Biochemist: The target is a DUF465 domain-containing protein, possibly just one domain of it: MTTVRTLAAVGDPMQGPTAADLDATEREMPVILAERDLLDAEIAVLDRAPTEVDEQRLRRARRRLLAARRDLANRTTEAVPEVGA

The starting nanobody, numbered sequentially along its chain, is: QVQLVESGGGVVQAGGSLRLSCAASGSDFSLLIMAWYRQAPGNVRRLVAAISASGAYTNYEDSVRGRFTISRDNAENTVSLQMNSLKPEDTAIYYCNVLLDDEDNRSLSSSWGQGTQVTVSS

Predicted complex (target, then binder):
Amino acid sequence: MTTVRTLAAVGDPMQGPTAADLDATEREMPVILAERDLLDAEIAVLDRAPTEVDEQRLRRARRRLLAARRDLANRTTEAVPEVGA
Amino acid sequence: QVQLVESGGGVVQAGGSLRLSCAASGSDFSLLIMAWYRQAPGNVRRLVAAISASGAYTNYEDSVRGRFTISRDNAENTVSLQMNSLKPEDTAIYYCNVLLDDEDNRSLSSSWGQGTQVTVSS
């Protein structure tokens, strides 16, 4: 059960989010959360030189984001547009 | 490689507003975390604001939170910084860049643009 509205205010009180709108948000949320985690990891090392541990954390965060993007693309059944030239 | 061109800077009175713009090219912009940085004279370049690839998540330095708004337009390959309630301590050269640090994209973070000067007079 997921009747939670998106973080971005839609602003249309006459027509709330449809079931399709809520489903699209749920599909995108893993990518958004992975983006947040990567961004936070990058910010955490901006004021200092990254250590080897920091580099590993950044690589893992990037891999999670790429995986989340791949999973989103697979769920929509739309092939990733960059199938090559 | 990402090429970045900042614009929109100028001289403004304290309390005023400016909107900075950054045009990006070279890489798939919609996949990149973008950020604005600033460098005051005699100081190191510091992060001001960052925005996730989709635009859904943003982060701000404490001193600008509530006054500055970062946004992006993935169709136009631009990122913007709306700066309101400007203070003299906001005076700096502002740069945009990719906020991404891995081995495949390390050169992206080293490709700074010329920056755009913002001067806030009291």
């Amino acid at each position: 059960m997921t009747t939670v509205r998106t973080l971005a205010a839609v602003g249309d009180p006459m027509q709330g989010p449809t079931a399709a709108d809520l489903d699209a948000t749920e599909r995108e949320m893993p990518v958004i959360l992975a983006e947040r985690d990567l961004l936070d990891a990058e910010i955490a090392v901006l004021d200092r030189a990254p250590t080897e541990v920091d580099e590993q954390r950044l690589r893992r965060a990037r891999r999670r984001l790429l995986a989340a993007r791949r999973d989103l693309a697979n769920r929509t059944t739309e092939a990733v547009p960059e199938v090559g030239a | 490689q990402v090429q970045l061109v900042e614009s929109g800077g100028g001289v403004v009175q304290a309390g005023g507003s400016l909107r900075l713009s950054c045009a990006a090219s070279g890489s798939d912009f919609s996949l990149l975390i973008m950020a604005w940085y600033r460098q005051a004279p005699g100081n190191v370049r510091r992060l001001v604001a960052a925005i996730s690839a989709s635009g859904a998540y943003t982060n701000y330095e404490d001193s600008v939170r509530g006054r500055f708004t970062i946004s992006r337009d993935n169709a136009e390959n631009t990122v913007s910084l709306q700066m309101n309630s400007l203070k003299p301590e906001d005076t700096a050269i502002y740069y945009c860049n990719v906020l991404l640090d891995d081995e495949d994209n390390r050169s992206l973070s080293s490709s700074w643009g010329q920056g755009t000067q913002v001067t806030v007079s009291s």

Structural biologist: Every structure and outcome here is a computed prediction, with no assay behind it.

Biochemist: The first trial changes the nanobody's Tyr57 to Glu in CDR2 and Leu100 to Asp in CDR3. What happens?

Structural biologist: The starting design has no reliable placement, so neither residue has known contacts. The variant ranks lower and also lacks a dependable pose, leaving the cause unclear. The start remains the working design.

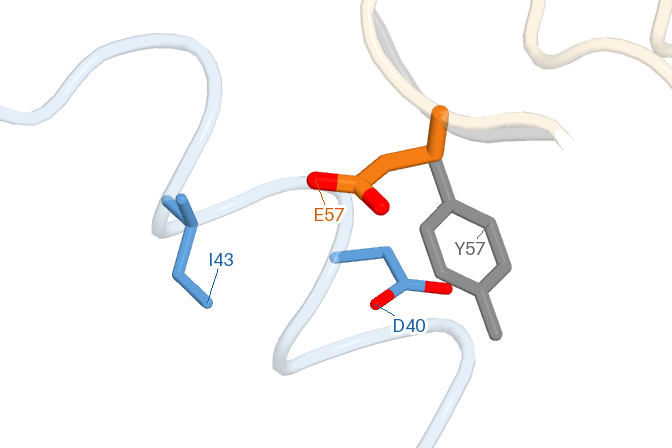
Tyr57 to Glu near target Asp40 and Ile43, with the old binder overlaid on the new pose (old side chain gray, new orange, target residues blue). Here and below, any dashes link polar atoms that lie close in one sampled model; a bond that most other predictions lack is treated as absent in the text.

Biochemist: What about Ala53 to Ser in CDR2, with Leu100 to Phe?

Structural biologist: Their original contacts are unknown. Predicted binding is essentially unchanged, the pose stays uncertain, and neither is kept.

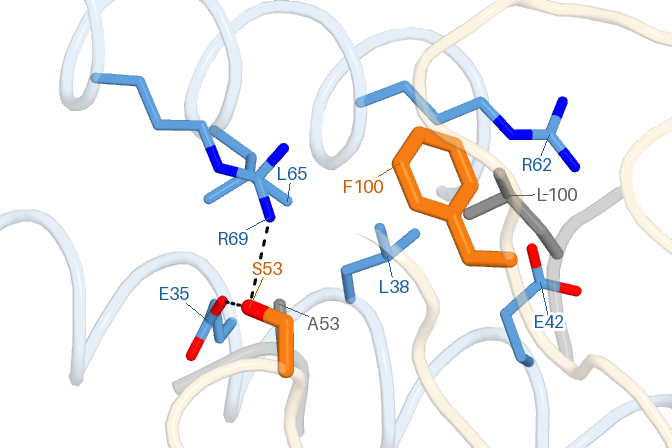
Ala53 to Ser and Leu100 to Phe, with target Glu35, Leu38, Glu42 and Arg62.

Biochemist: And Ser54 to His, in CDR2?

Structural biologist: The serine has no established partner. The variant ranks about level, still without a trustworthy placement, so serine stays.

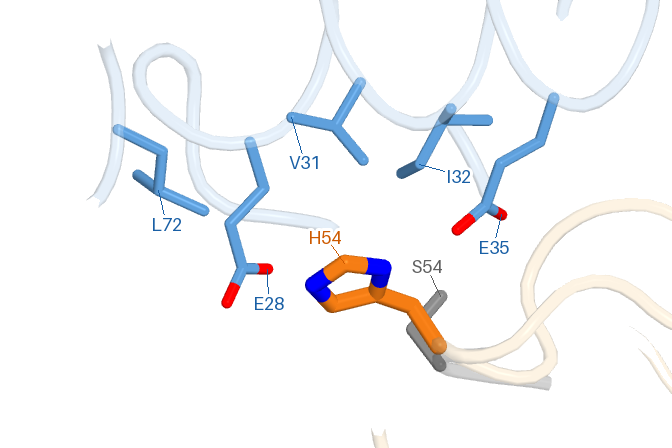
Ser54 to His near target Ile32 and Glu35, with the old binder overlaid on the new pose.

Biochemist: Ser30 to Thr in CDR1, plus Asp102 to Asn in CDR3?

Structural biologist: Neither has assignable contacts. These conservative swaps leave predicted binding much the same and the pose unresolved. Both are dropped.

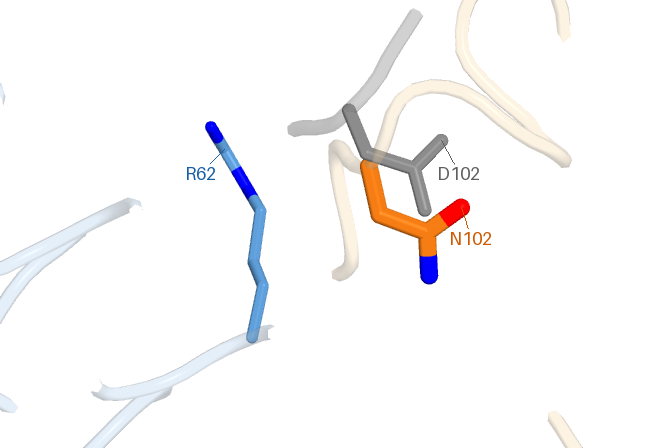
Asp102 to Asn near target Arg62, with the old binder overlaid on the new pose.

Biochemist: How does Ile33 to Phe, in CDR1, fare?

Structural biologist: The isoleucine has no defined contacts either. This variant is predicted to bind far more tightly and becomes the working design. A credible pose appears, with Phe33 against the target's helical residues Glu35, Leu38, Leu39 and Leu65. The broad ring probably covers this leucine patch better than isoleucine can, anchoring the nanobody.

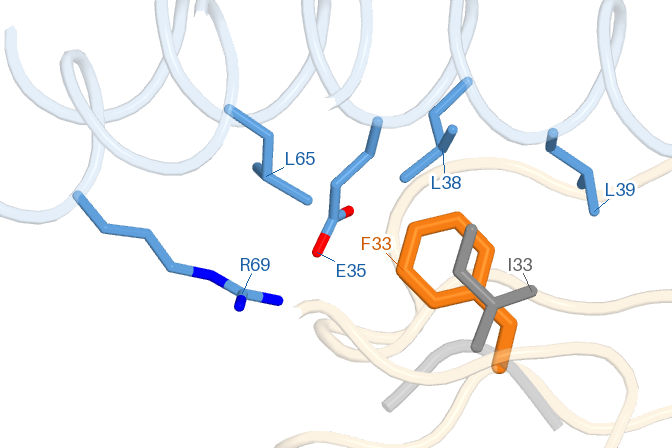
Ile33 to Phe, with target Glu35, Leu38, Leu39 and Leu65.

Biochemist: Now Leu100 to Thr?

Structural biologist: Leu100 rests against target Leu38 and Glu42. Predicted binding is much weaker, so leucine stays. The pose shifts, and threonine only grazes target Arg62. A shorter, more polar side chain probably cannot cover Leu38 as well.

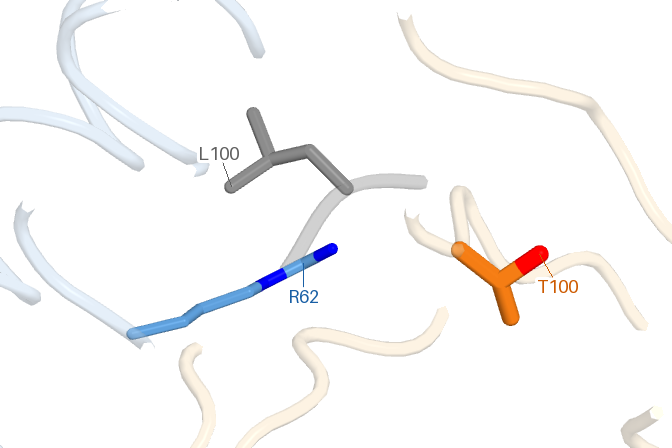
Leu100 to Thr near target Arg62, with the old binder overlaid on the new pose.

Biochemist: What of Phe33 to Ser together with Ser54 to Asp?

Structural biologist: Phe33 covers the leucine patch, while Ser54 hydrogen-bonds to target Glu35, including through backbone. The pair ranks far lower and is discarded. No convincing pose survives. Losing the ring and placing an acid beside Glu35 could each be responsible.

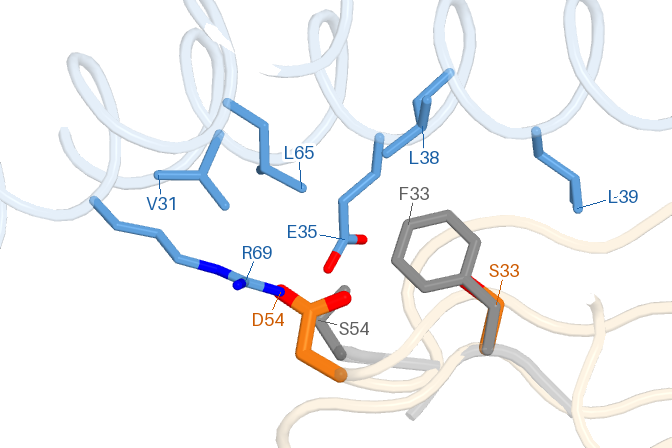
Phe33 to Ser and Ser54 to Asp, overlaid on the earlier pose, with target Glu35, Leu38, Leu39 and Leu65.

Biochemist: Ser52 to Ala in CDR2, with Asp102 to Glu?

Structural biologist: Ser52 touches and hydrogen-bonds to target Glu35, and Asp102 forms a salt bridge with target Arg69. Predicted binding is improved, and both mutations enter the working design. Ala52 still touches Glu35, without the hydrogen bond. Glu102 keeps the salt bridge, lies against target Leu65 and Arg69, and gains a backbone hydrogen bond to target Arg62. That added contact may outweigh its nearness to the like-charged Glu35, but neither mutation is isolated.

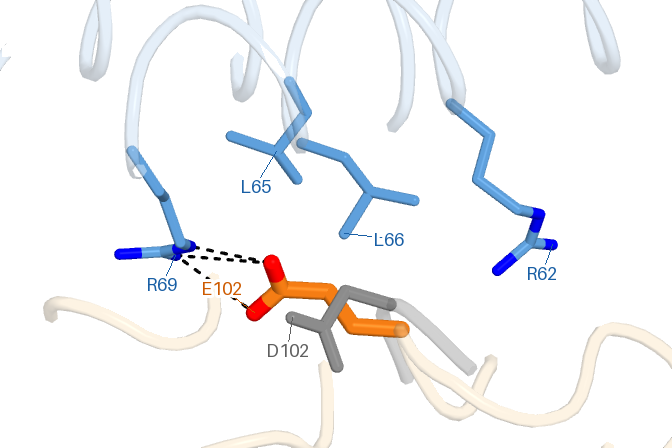
Asp102 to Glu, with target Arg62, Leu65, Leu66 and Arg69.

Biochemist: Next, Tyr57 to Phe with Leu99 to Arg in CDR3?

Structural biologist: Tyr57 contacts target Met1, Thr3, Arg36, Leu39 and Asp40, hydrogen-bonding to Asp40. Leu99 meets target Glu42 and Leu46. Predicted binding is sharply reduced, so neither is kept. In an altered pose, Phe57 sits by target Thr25 and Ile32, while Arg99 touches Glu35 and Leu38 and forms salt bridges with Glu35 and Glu42. Those bridges apparently cannot compensate for the lost arrangement.

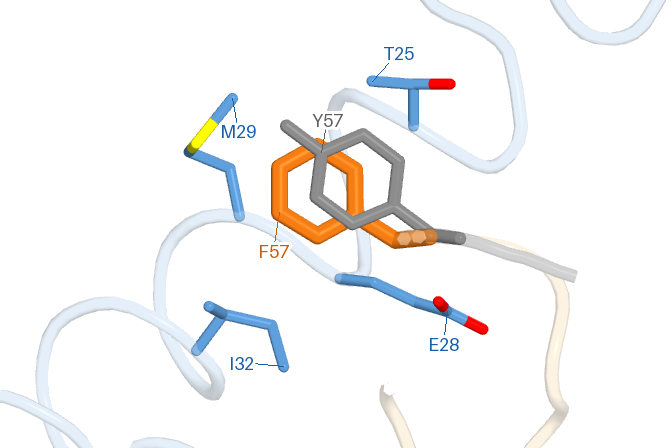
Tyr57 to Phe near target Thr25 and Ile32, with the old binder overlaid on the new pose.

Biochemist: And Ala53 to Phe with Tyr57 to Glu?

Structural biologist: Ala53 only brushes target Glu35 and Arg69, and Tyr57 has its hydrogen bond to Asp40. The variant ranks much lower and is set aside. Its placement is unreliable. Glu57 may repel Asp40, or Phe53 may crowd the interface.

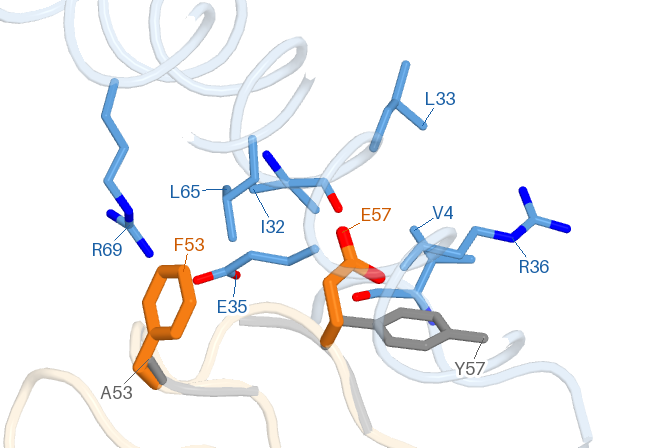
Ala53 to Phe and Tyr57 to Glu, overlaid on the earlier pose, with target Glu35, Arg36 and Arg69.

Biochemist: How about Asn59 to Tyr in CDR2 and Leu108 to Phe in CDR3?

Structural biologist: Asn59 touches target Met1 and Ile43 and hydrogen-bonds to Asp40, while Leu108 has no consistent partner. The variant is predicted to bind more weakly and is not kept. Tyr59 retains only Ile43, and Phe108 finds no stable contact. The nanobody's Glu103 gains target Leu66, but Tyr57 loses its packing against Asp40. Disruption around Asp40 is a plausible, unisolated cause.

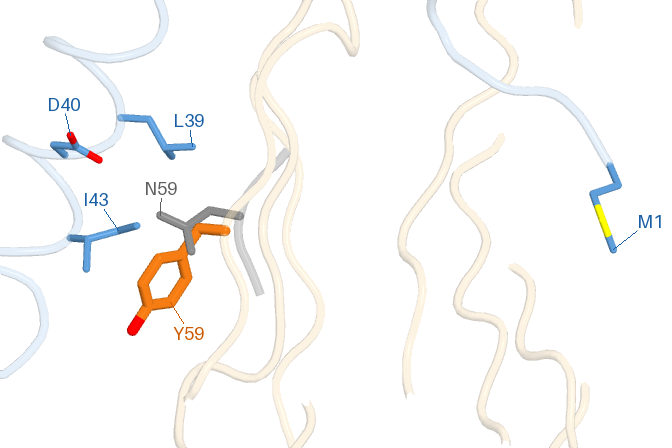
Asn59 to Tyr, with target Met1, Leu39, Asp40 and Ile43.

Biochemist: What does Ala52 to Arg do?

Structural biologist: Ala52 sits against target Glu35. Predicted binding is far weaker, so alanine stays. The pose becomes uncertain. Although its charge complements glutamate, arginine is probably too long for this space.

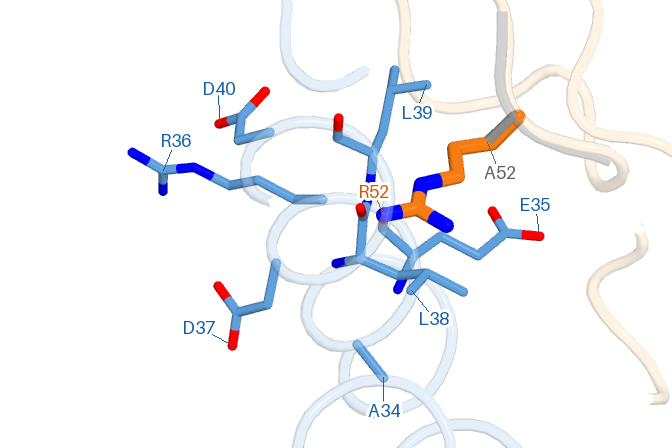
Ala52 to Arg, overlaid on the earlier pose, with target Glu35, Leu38 and Leu39.

Biochemist: And Tyr57 to Phe alone?

Structural biologist: Tyr57 lies along target Met1, Thr3, Arg36 and Leu39 and hydrogen-bonds to Asp40. The variant ranks far lower, and tyrosine is retained. Phe57 touches just target Ile32 and Arg36. Elsewhere, the nanobody's Phe33 loses Leu65, its Ala50 loses Leu39, and its Asn59 loses the hydrogen bond to Asp40. Only a hydroxyl is removed, so its bond to Asp40 likely holds the wider interface in register.

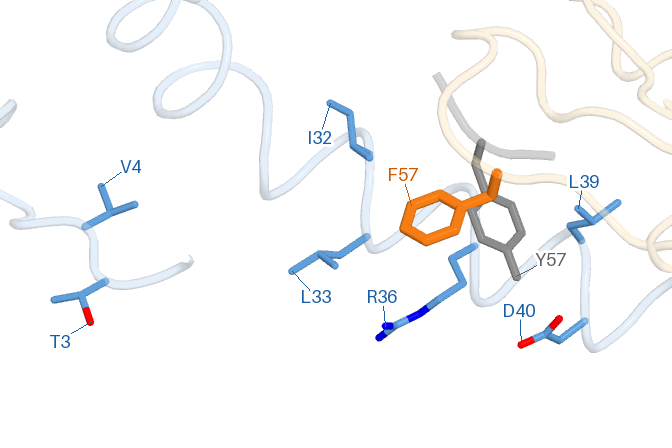
Tyr57 to Phe, with target Ile32, Arg36, Leu39 and Asp40.

Biochemist: Ala52 to Val with Glu102 to Pro?

Structural biologist: Ala52 touches target Glu35. Glu102 sits near that same acid, bridges to Arg69, and contacts Leu65 and Arg62. Predicted binding is stronger, making this the working design. Val52 additionally reaches target Leu39. Pro102 gives up the salt bridge and the nearby like charge, and meets Leu38, Leu65 and Arg69, keeping the backbone hydrogen bond to Arg62.

The nanobody's Leu31 gains Arg69 and its Glu103 gains Leu66, while its Leu47 loses Ile43, Leu99 loses Leu46, and Asn59 loses its bond to Asp40. Better nonpolar coverage and less repulsion may explain the gain, though the mutations' shares are unknown.

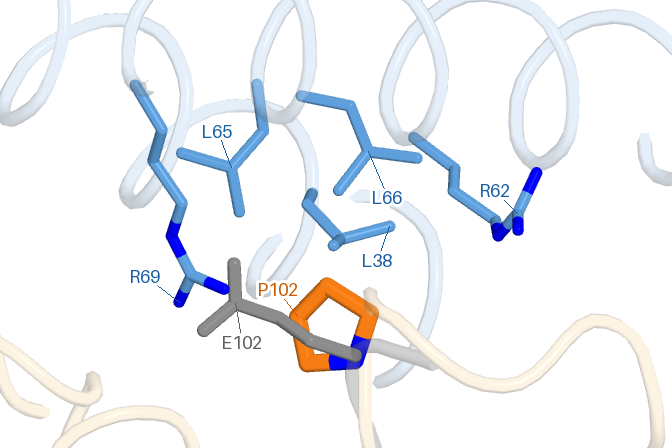
Glu102 to Pro, with target Leu38, Arg62, Leu65 and Arg69.

Biochemist: What about Val52 to Asp?

Structural biologist: Val52 nestles against target Glu35 and Leu39. The variant is predicted to bind much more weakly, so valine stays. No dependable pose remains, probably because an acid repels Glu35 and suits leucine poorly.

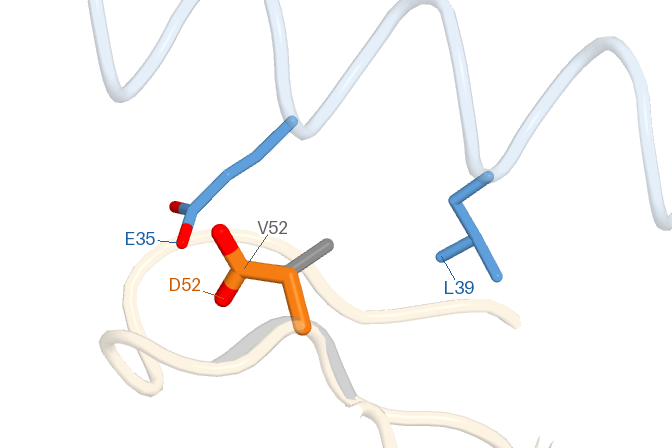
Val52 to Asp, overlaid on the earlier pose, with target Glu35 and Leu39.

Biochemist: Ala56 to Ser, in CDR2?

Structural biologist: Ala56 touches target Ile32. Predicted binding is about the same, and the mutation is not adopted. Serine keeps that contact, suggesting either small residue fits.

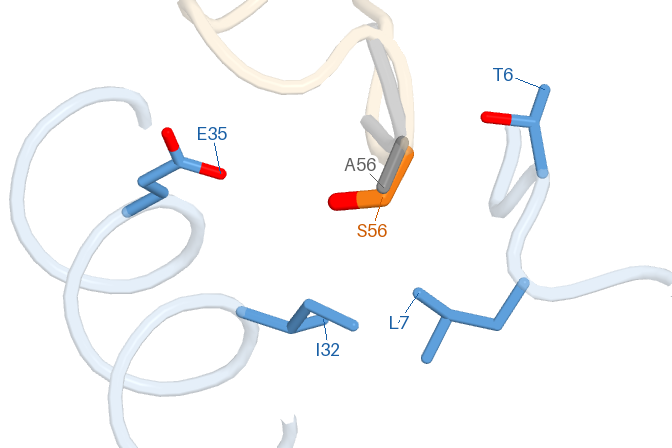
Ala56 to Ser, with target Ile32 and Glu35.

Biochemist: And Leu31 to Gly, in CDR1?

Structural biologist: Leu31 leans on target Arg69 and makes a backbone hydrogen bond with it. The variant ranks similarly, and leucine stays. Glycine loses the packing but preserves the bond, so the side chain seems to add little.

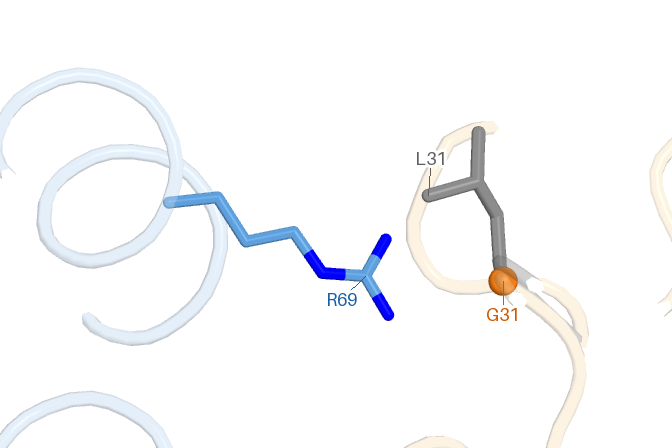
Leu31 to Gly, with target Arg69.

Biochemist: How do Tyr57 to Arg and Asn59 to Leu fare together?

Structural biologist: Tyr57 contacts target Arg36 and Leu39 and hydrogen-bonds to Asp40, while Asn59 touches Ile43. Predicted binding is reduced, and both are dropped. Arg57 keeps Arg36 and Leu39 and forms a salt bridge with Asp40. Leu59 still meets Ile43, but the nanobody's Pro102 loses Arg69. Flexible arginine may hold the interface less well than tyrosine, though Leu59 could contribute.

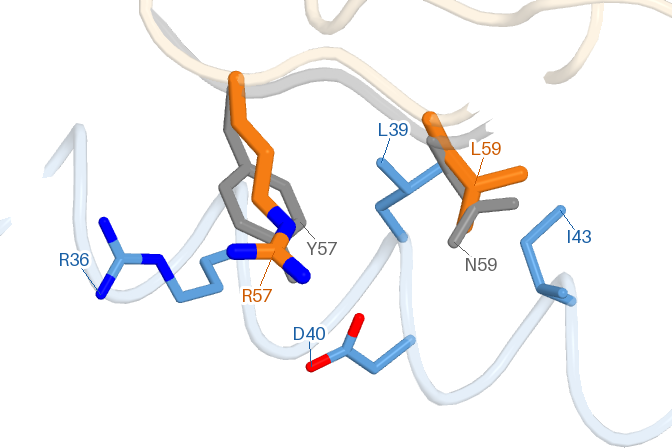
Tyr57 to Arg and Asn59 to Leu, with target Arg36, Leu39, Asp40 and Ile43.

Biochemist: Which design ranks highest overall?

Structural biologist: The one carrying Ile33 to Phe, Ser52 to Val and Asp102 to Pro. It ranks far higher than the start and has a confidently predicted interface: QVQLVESGGGVVQAGGSLRLSCAASGSDFSLLFMAWYRQAPGNVRRLVAAIVASGAYTNYEDSVRGRFTISRDNAENTVSLQMNSLKPEDTAIYYCNVLLDPEDNRSLSSSWGQGTQVTVSS

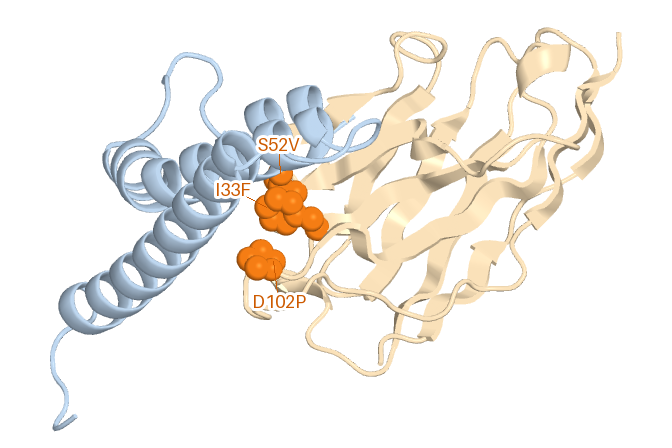
The final complex, with the target pale blue, the binder pale orange and side chains that differ from the start as orange spheres.

Biochemist: What does this target want from a binder?

Structural biologist: The predictions favor nonpolar cover for its Leu38, Leu39 and Leu65, with hydrogen bonds to the surrounding charged residues. On the nanobody, that means phenylalanine at 33, leucine at 100, and tyrosine at 57, whose hydroxyl engages target Asp40. Compact valine at 52 and proline at 102 are favored as a pair. Ser54 bonds to target Glu35, and backbone bonds at 31 and 102 engage target Arg69 and Arg62. Positions 31 and 56 tolerate the swaps tried.

The predictions argue against aspartate or arginine at 52, threonine at 100, and removing the hydroxyl at 57. New salt bridges do not by themselves ensure stronger predicted binding.